# Mutating an antibody Fv against acylphosphatase

The target was acylphosphatase from Actinomycetota: MENNSQDTALIRRRLLISGRVQGVWFRDSCSAQARENGVFGWVRNTPNGAVEAVFEGAPEDVERLIEWSKSGPTHAVVESVEVEIEEHEGLSEFWIK

The starting Fv, numbered sequentially along each chain: VH: QVQLQESGPGLVAPSQSLSITCTVSGFSLTDYYVNWVRQPPGKGLEWLGMIWGDGRTSYNSALKSRLSISKDNSKSQVFLKMNSLHTDDTARYYCAREDDSDLEYWGQGTTLTVSS VL: DIVLTQSPASLSASVGETVTITCRASGNIYNDLAWYQQKQGKSPQLLVYYASNLADGVPSRFSGSGSGTQYSLKINSLQPEDFGSYYCQHAYVNSITFGGGTKLEIK

Predicted starting complex, target first:
Amino acid sequence: MENNSQDTALIRRRLLISGRVQGVWFRDSCSAQARENGVFGWVRNTPNGAVEAVFEGAPEDVERLIEWSKSGPTHAVVESVEVEIEEHEGLSEFWIK
Amino acid sequence: QVQLQESGPGLVAPSQSLSITCTVSGFSLTDYYVNWVRQPPGKGLEWLGMIWGDGRTSYNSALKSRLSISKDNSKSQVFLKMNSLHTDDTARYYCAREDDSDLEYWGQGTTLTVSS
Amino acid sequence: DIVLTQSPASLSASVGETVTITCRASGNIYNDLAWYQQKQGKSPQLLVYYASNLADGVPSRFSGSGSGTQYSLKINSLQPEDFGSYYCQHAYVNSITFGGGTKLEIK
């Protein structure tokens, strides 16, 4: 029993998700996944056809959402996911921008 | 066609409260974010706050204690309220629709003068 | 909170000149930056979004560029209708920030 051993720093990751990822409900699906996993942040479409997202939360939860992003929703064709490490900002909601 | 139009009292005494209405047409308030921005005479733009399609609100931290934004989706109206007015709240007040992080559609603005 | 610092605060130029206005962000904003033009007595109008994309109807003499923390608006061959004020803007997750503005005046 390790009740007092949890001093897990929350993390923040920025993703750039490329491929056929707009017009396939990616943002809605991402928001639902974030809520299901207790992840905060936001997701948006970019004018150049990508999806950009920020995920904040416990490392395992954020990594799970990053892994989901590599496939995305059923009709998405994800070609790449670029991940950048950022300093945690303390977001407490998930938003579609 | 997307339109926003602000209406307000024009002239208000200090310490009183402001209420400005933004009436929108050409879109549903459940689908888009609406922002309030003000501009004192001869000065720059200052963001005041926003209301999301689902009704969540966010405010400029410097003004947060005095601001309240609400809406009536069925009337296509967004409301800005500001308490405890000072003369430096004199400004032109705008509402604007946010599209993908930018403000493409603005109202004409309405001028508020705070003076005794 | 991201702070946007515009420079210069004011600029005098002649018709036909090329000018550049800069906007520096206090942290990386990943091209999430818009530019607005405001003529005297009018509402702001969107010129550029996502750092470099021209809004509909904006003349090609306007261009936006930059990345990271450094962004610019360039106006080639100034026309009389280009004089006015210019603002950069960044949208956070739950807020919007404007730069302090640049007043472009006829010399």

All structures and binding outcomes described here came from computational prediction, and none was measured.

## Trial 1

Light Asn94 to Pro, in CDR-L3, gave a better predicted binder. Asn had no lasting contact with the target, whereas the proline ring rested against target Trp95 and may also have stiffened the loop. Heavy Tyr33 gained packing against target Trp95, Ile96 and Lys97, while heavy Trp52 left Trp95. This design became the incumbent.

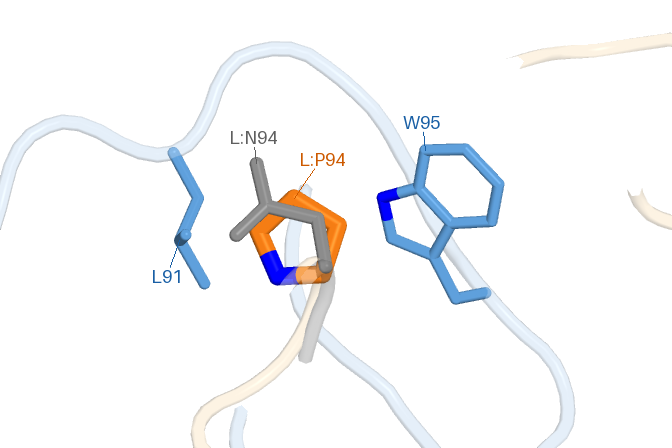
Light Asn94 (old side chain, gray) to Pro (new, orange), with target Leu91 and Trp95 (blue). The close-ups each come from a single predicted structure, whose polar contacts are dashed; the text counts only contacts that most of the models share.

## Trial 2

Light Asn53 to Arg, in CDR-L2, was predicted to diminish binding sharply. Asn had only grazed target Pro47, and the mutant could not be placed with confidence. A long, charged side chain may fit poorly here, but so faint a contact did not explain the loss. Asn stayed.

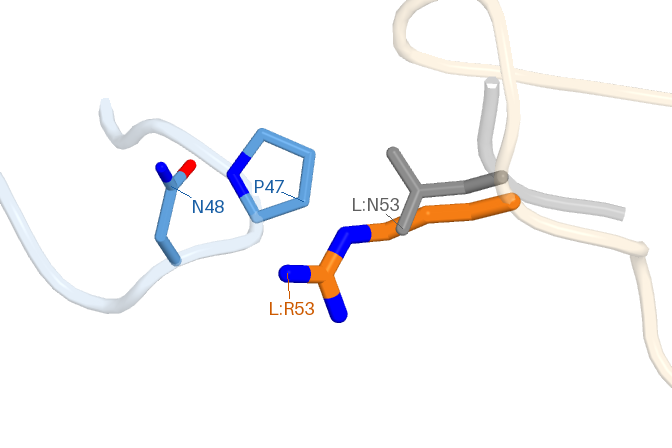
Light Asn53 to Arg, with target Pro47 and Asn48.

## Trial 3

Heavy Tyr33 to Phe, in CDR-H1, ranked far lower and was rejected. Tyr had lain against target Trp95, Ile96 and Lys97 and hydrogen-bonded to the Ile96 backbone; Phe yielded no reliable pose. Since Phe lacks only the hydroxyl, that hydrogen bond was probably an important anchor.

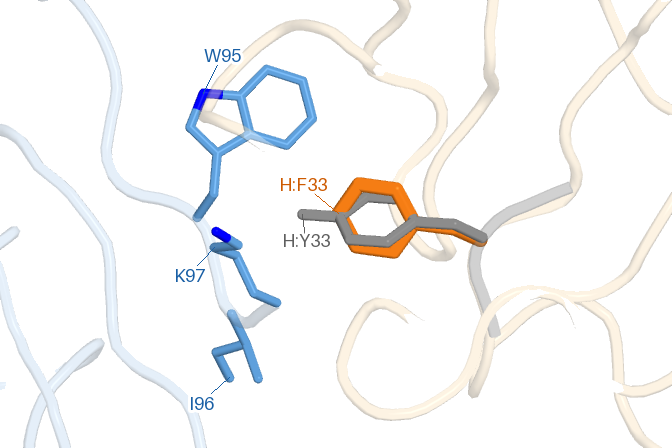
Heavy Tyr33 to Phe, with target Trp95, Ile96 and Lys97.

## Trial 4

Light Pro94 to Gly made a poorer predicted binder, so Pro remained. The ring that had met target Trp95 was gone, and the modelled complex became uncertain. Glycine offers no side chain for packing and loosens the backbone, either of which could have been costly.

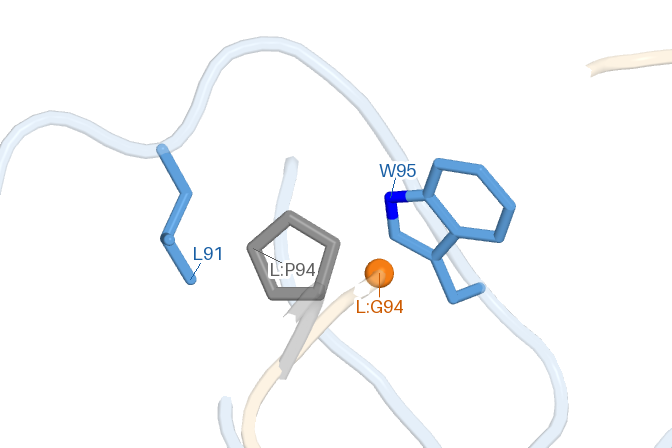
Light Pro94 to Gly, with target Leu91 and Trp95.

## Trial 5

The predicted effect of light Val93 to Leu, in CDR-L3, was negative. Val had nestled against target Trp42, Trp95 and Lys97. Leu kept Trp42 and Lys97 but lost Trp95, and heavy Trp52 parted from target Ile96. The compact, beta-branched Val apparently fitted better between the tryptophans, and it was retained.

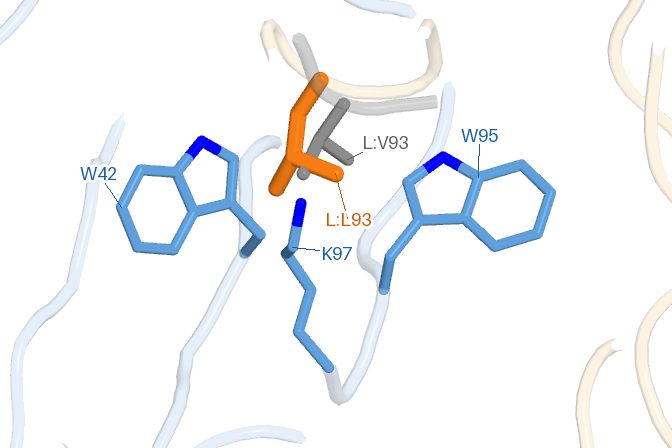
Light Val93 to Leu, with target Trp42, Trp95 and Lys97.

## Trial 6

Light Val93 to Tyr ranked lower than the incumbent and was dropped. In place of valine's packing against target Trp42, Trp95 and Lys97, there was no trustworthy binding arrangement. Together with Leu, this suggested limited room, even for a ring with aromatic neighbours.

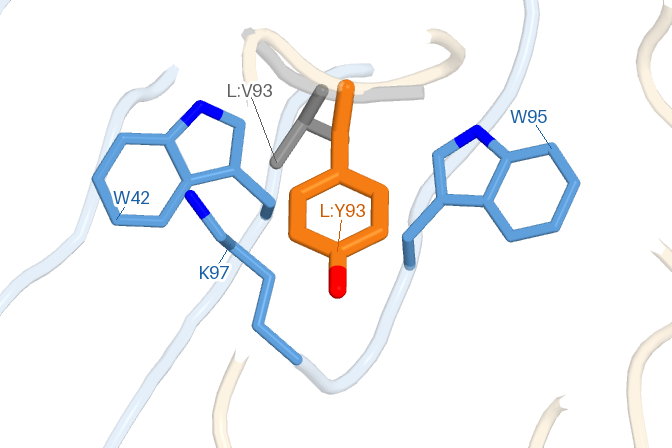
Light Val93 to Tyr, with target Trp42, Trp95 and Lys97.

## Trial 7

Light Asp32 to Gln, in CDR-L1, gave a much poorer predicted binder. Asp had packed against target Arg44 and formed salt bridges with Arg44 and Lys97, while the mutant's placement was unreliable. The neutral, flexible Gln presumably gave up those attractions without supplying a substitute. It was discarded.

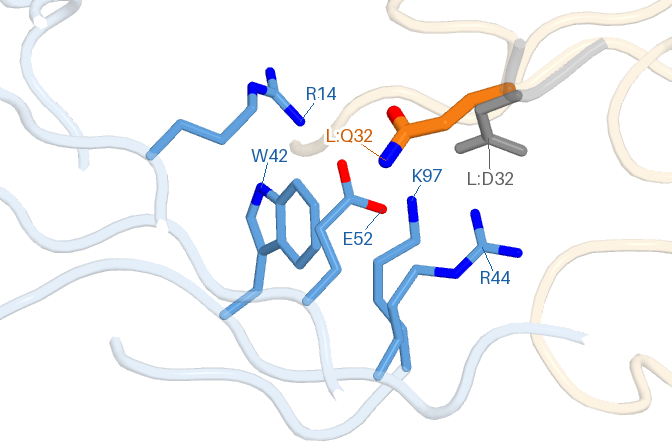
Light Asp32 to Gln, laid onto the earlier design's pose, with target Arg14, Trp42, Arg44, Glu52 and Lys97.

## Trial 8

Light Tyr30 to His, in CDR-L1, was predicted to boost binding. Tyr had lain against target Arg14, Glu84 and Glu86, hydrogen-bonding to the glutamates. His kept only the Arg14 packing and the Glu84 hydrogen bond. Heavy Trp52 moved from target Ile96 to Trp95, which heavy Tyr33 left. The smaller ring may have sat more comfortably among these charges, though the contacts alone did not explain the gain. This became the incumbent.

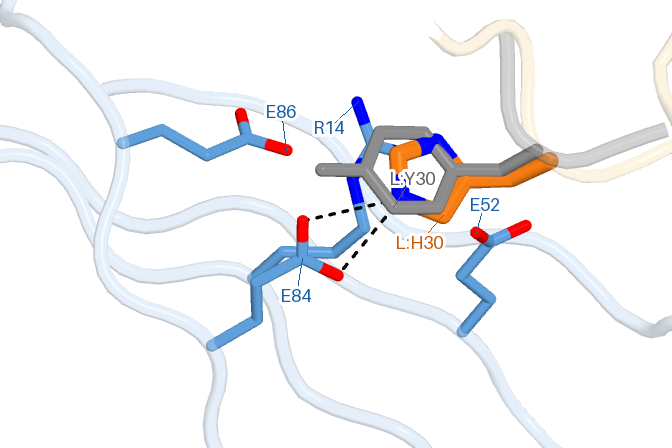
Light Tyr30 to His, with target Arg14, Glu52, Glu84 and Glu86.

## Trial 9

Heavy Arg56 to Leu, in CDR-H2, left predicted binding about the same. Arg had formed a salt bridge with target Glu93, hydrogen-bonded to the Phe94 backbone and leaned on Trp95. Leu simply packed against Glu93 and Trp95, and heavy Tyr33 and Met50 replaced heavy Trp52 on that tryptophan. Nonpolar contact seemingly made up for the polar bonds. The incumbent kept Arg.

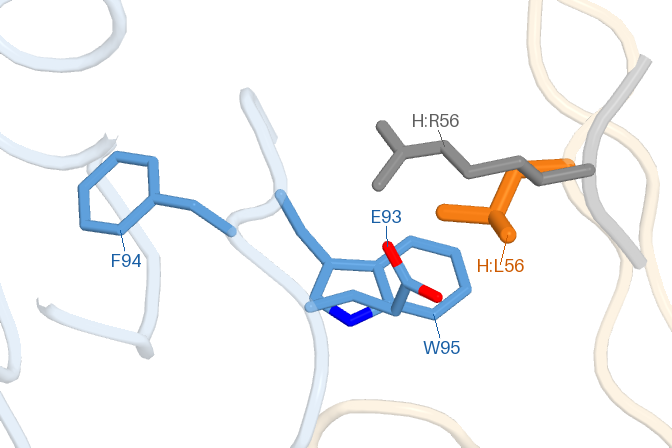
Heavy Arg56 to Leu, with target Glu93, Phe94 and Trp95.

## Trial 10

The predicted effect of heavy Ser101 to Arg, in CDR-H3, was neutral. Ser had just brushed target Arg44 and Lys97, and Arg found no consistent partner, so little seemed to be gained or lost. Ser stayed.

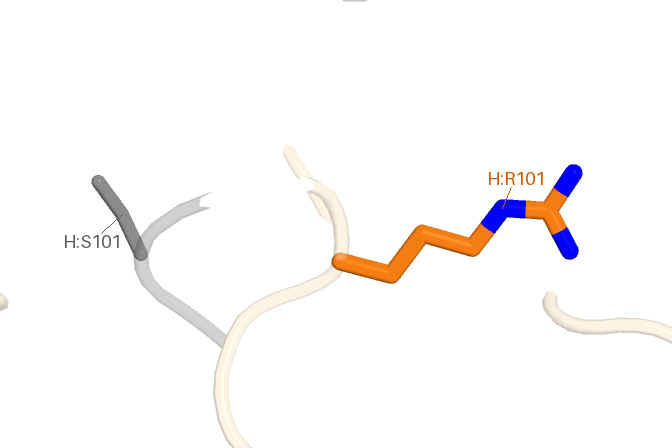
Heavy Ser101 to Arg, with the old binder laid onto the new pose and no target residue close enough to draw.

## Trial 11

Light Asp32 to Glu was predicted to diminish binding. In the incumbent, Asp paired only with target Arg44; Glu packed against Arg44 and formed salt bridges with it and Lys97. Heavy Tyr33 and Met50 gained contact with target Trp95, but Tyr33 lost Lys97. The richer contacts did not account for the decline, which might reflect the cost of ordering a longer, flexible side chain. Glu was not adopted.

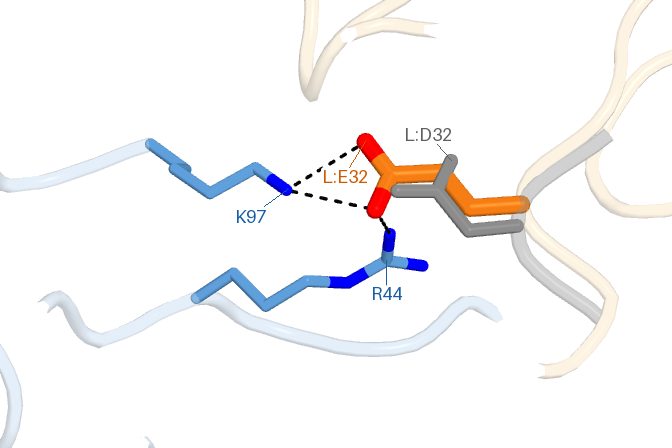
Light Asp32 to Glu, with target Arg44 and Lys97.

## Trial 12

Light Tyr92 to Asp, in CDR-L3, ranked higher and became the incumbent. Tyr had made no persistent contact with the target, and Asp lay near target Glu89, a like charge that would ordinarily repel it. The contacts left this improvement unexplained.

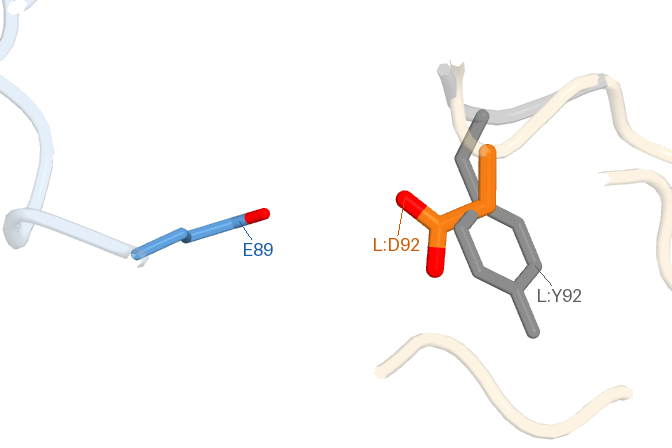
Light Tyr92 to Asp, with target Glu89.

## Trial 13

Light Asp32 to Trp had a positive predicted effect. The salt bridge to target Arg44 gave way to packing across Arg44, Thr46 and Pro47 and a hydrogen bond to Glu52. In addition, the backbone of light Ala91 hydrogen-bonded to target Arg44, light Val93 packed against that arginine, and heavy Glu98 met target Lys97. A negative charge was therefore dispensable. The broad, rigid indole, with its NH donor, probably covered this surface as Gln and Glu could not. Trp was carried forward.

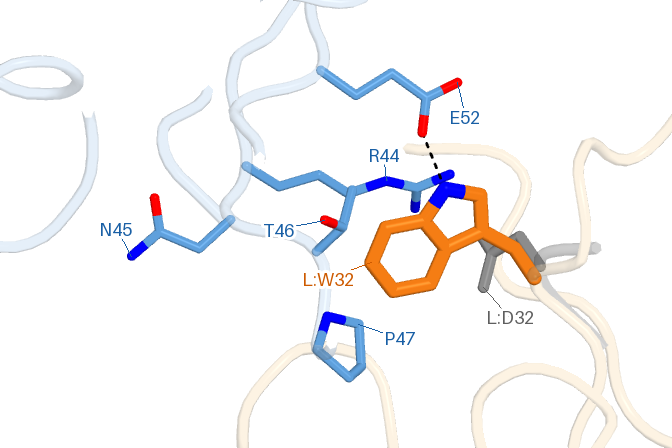
Light Asp32 to Trp, with target Arg44, Asn45, Thr46, Pro47 and Glu52.

## Trial 14

Light His30 to Asp ranked far below the incumbent, which kept His. The ring had rested on target Arg14 and hydrogen-bonded to Glu84; with Asp, no dependable pose emerged. Losing the ring and bringing a carboxylate near target Glu84 and Glu86 likely outweighed any attraction to Arg14.

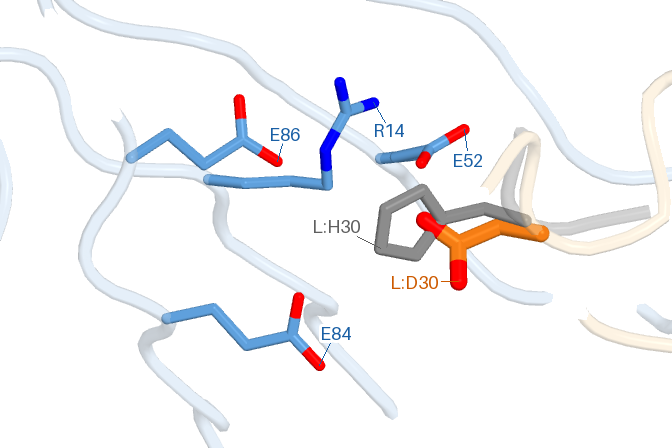
Light His30 to Asp, with target Arg14, Glu52, Glu84 and Glu86.

## Trial 15

Heavy Asp100 to Ala, in CDR-H3, made little difference to predicted binding. Asp had paired with target Arg27 in the starting design, but by now had no stable contact, and neither did Ala, which probably explains the indifference. Heavy Trp52 gained target Trp95 and Lys97, while heavy Tyr33 and Met50 lost packing on the former and heavy Glu98 on the latter. Asp was kept.

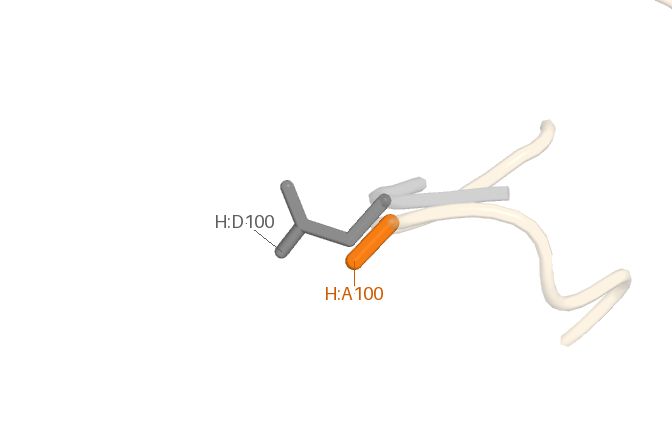
Heavy Asp100 to Ala, with no target residue close enough to draw.

## Trial 16

Light Tyr49 to Phe, in the framework, ranked about level with the incumbent. Either ring packed against target Pro47, suggesting that this hydroxyl, unlike that of heavy Tyr33, contributed little. Tyr remained.

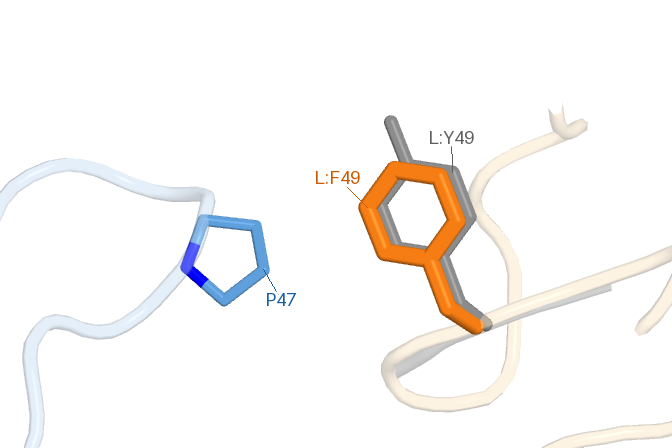
Light Tyr49 to Phe, with target Pro47.

## What the predictions favor

The best design was that of trial 13, carrying light Tyr30 to His, Asp32 to Trp, Tyr92 to Asp and Asn94 to Pro. It ranked far higher than the start, with a confidently predicted interface.

Its sequence: VH: QVQLQESGPGLVAPSQSLSITCTVSGFSLTDYYVNWVRQPPGKGLEWLGMIWGDGRTSYNSALKSRLSISKDNSKSQVFLKMNSLHTDDTARYYCAREDDSDLEYWGQGTTLTVSS VL: DIVLTQSPASLSASVGETVTITCRASGNIHNWLAWYQQKQGKSPQLLVYYASNLADGVPSRFSGSGSGTQYSLKINSLQPEDFGSYYCQHADVPSITFGGGTKLEIK

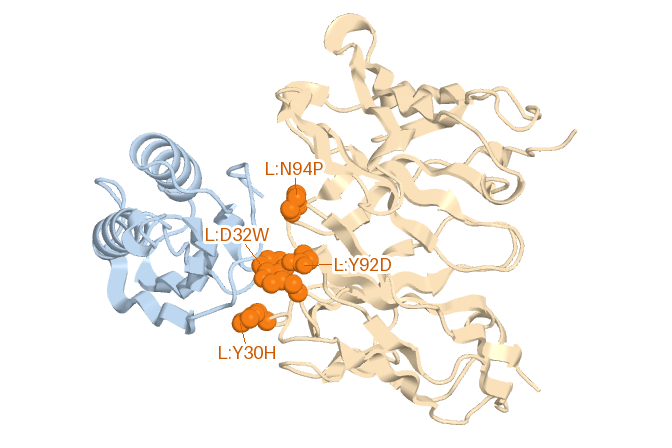
The final complex, with the target pale blue, the binder pale orange and the side chains that differ from the start as orange spheres.

Around target Trp42 and the Trp95 to Lys97 stretch, the predictions favor compact nonpolar side chains, light Val93 and Pro94, along with heavy Tyr33, whose hydroxyl reaches the target backbone. Over target Arg44, Thr46 and Pro47, they favor Trp at light 32, hydrogen-bonded to target Glu52 and flanked by the rings of light Tyr49 and Tyr50. Beside target Arg14 and Glu84, they favor a small hydrogen-bonding ring, His at light 30. Asp is preferred to Tyr at light 92, for no evident reason.

The predictions tolerate the substitutions tried at heavy 56, 100 and 101 and light 49. They argue against Phe at heavy 33 and, on the light chain, against Asp at 30, Gln or Glu at 32, Arg at 53, larger side chains at 93 and Gly at 94. Overall, they favor close-fitting shapes and well-placed hydrogen bonds over added salt bridges.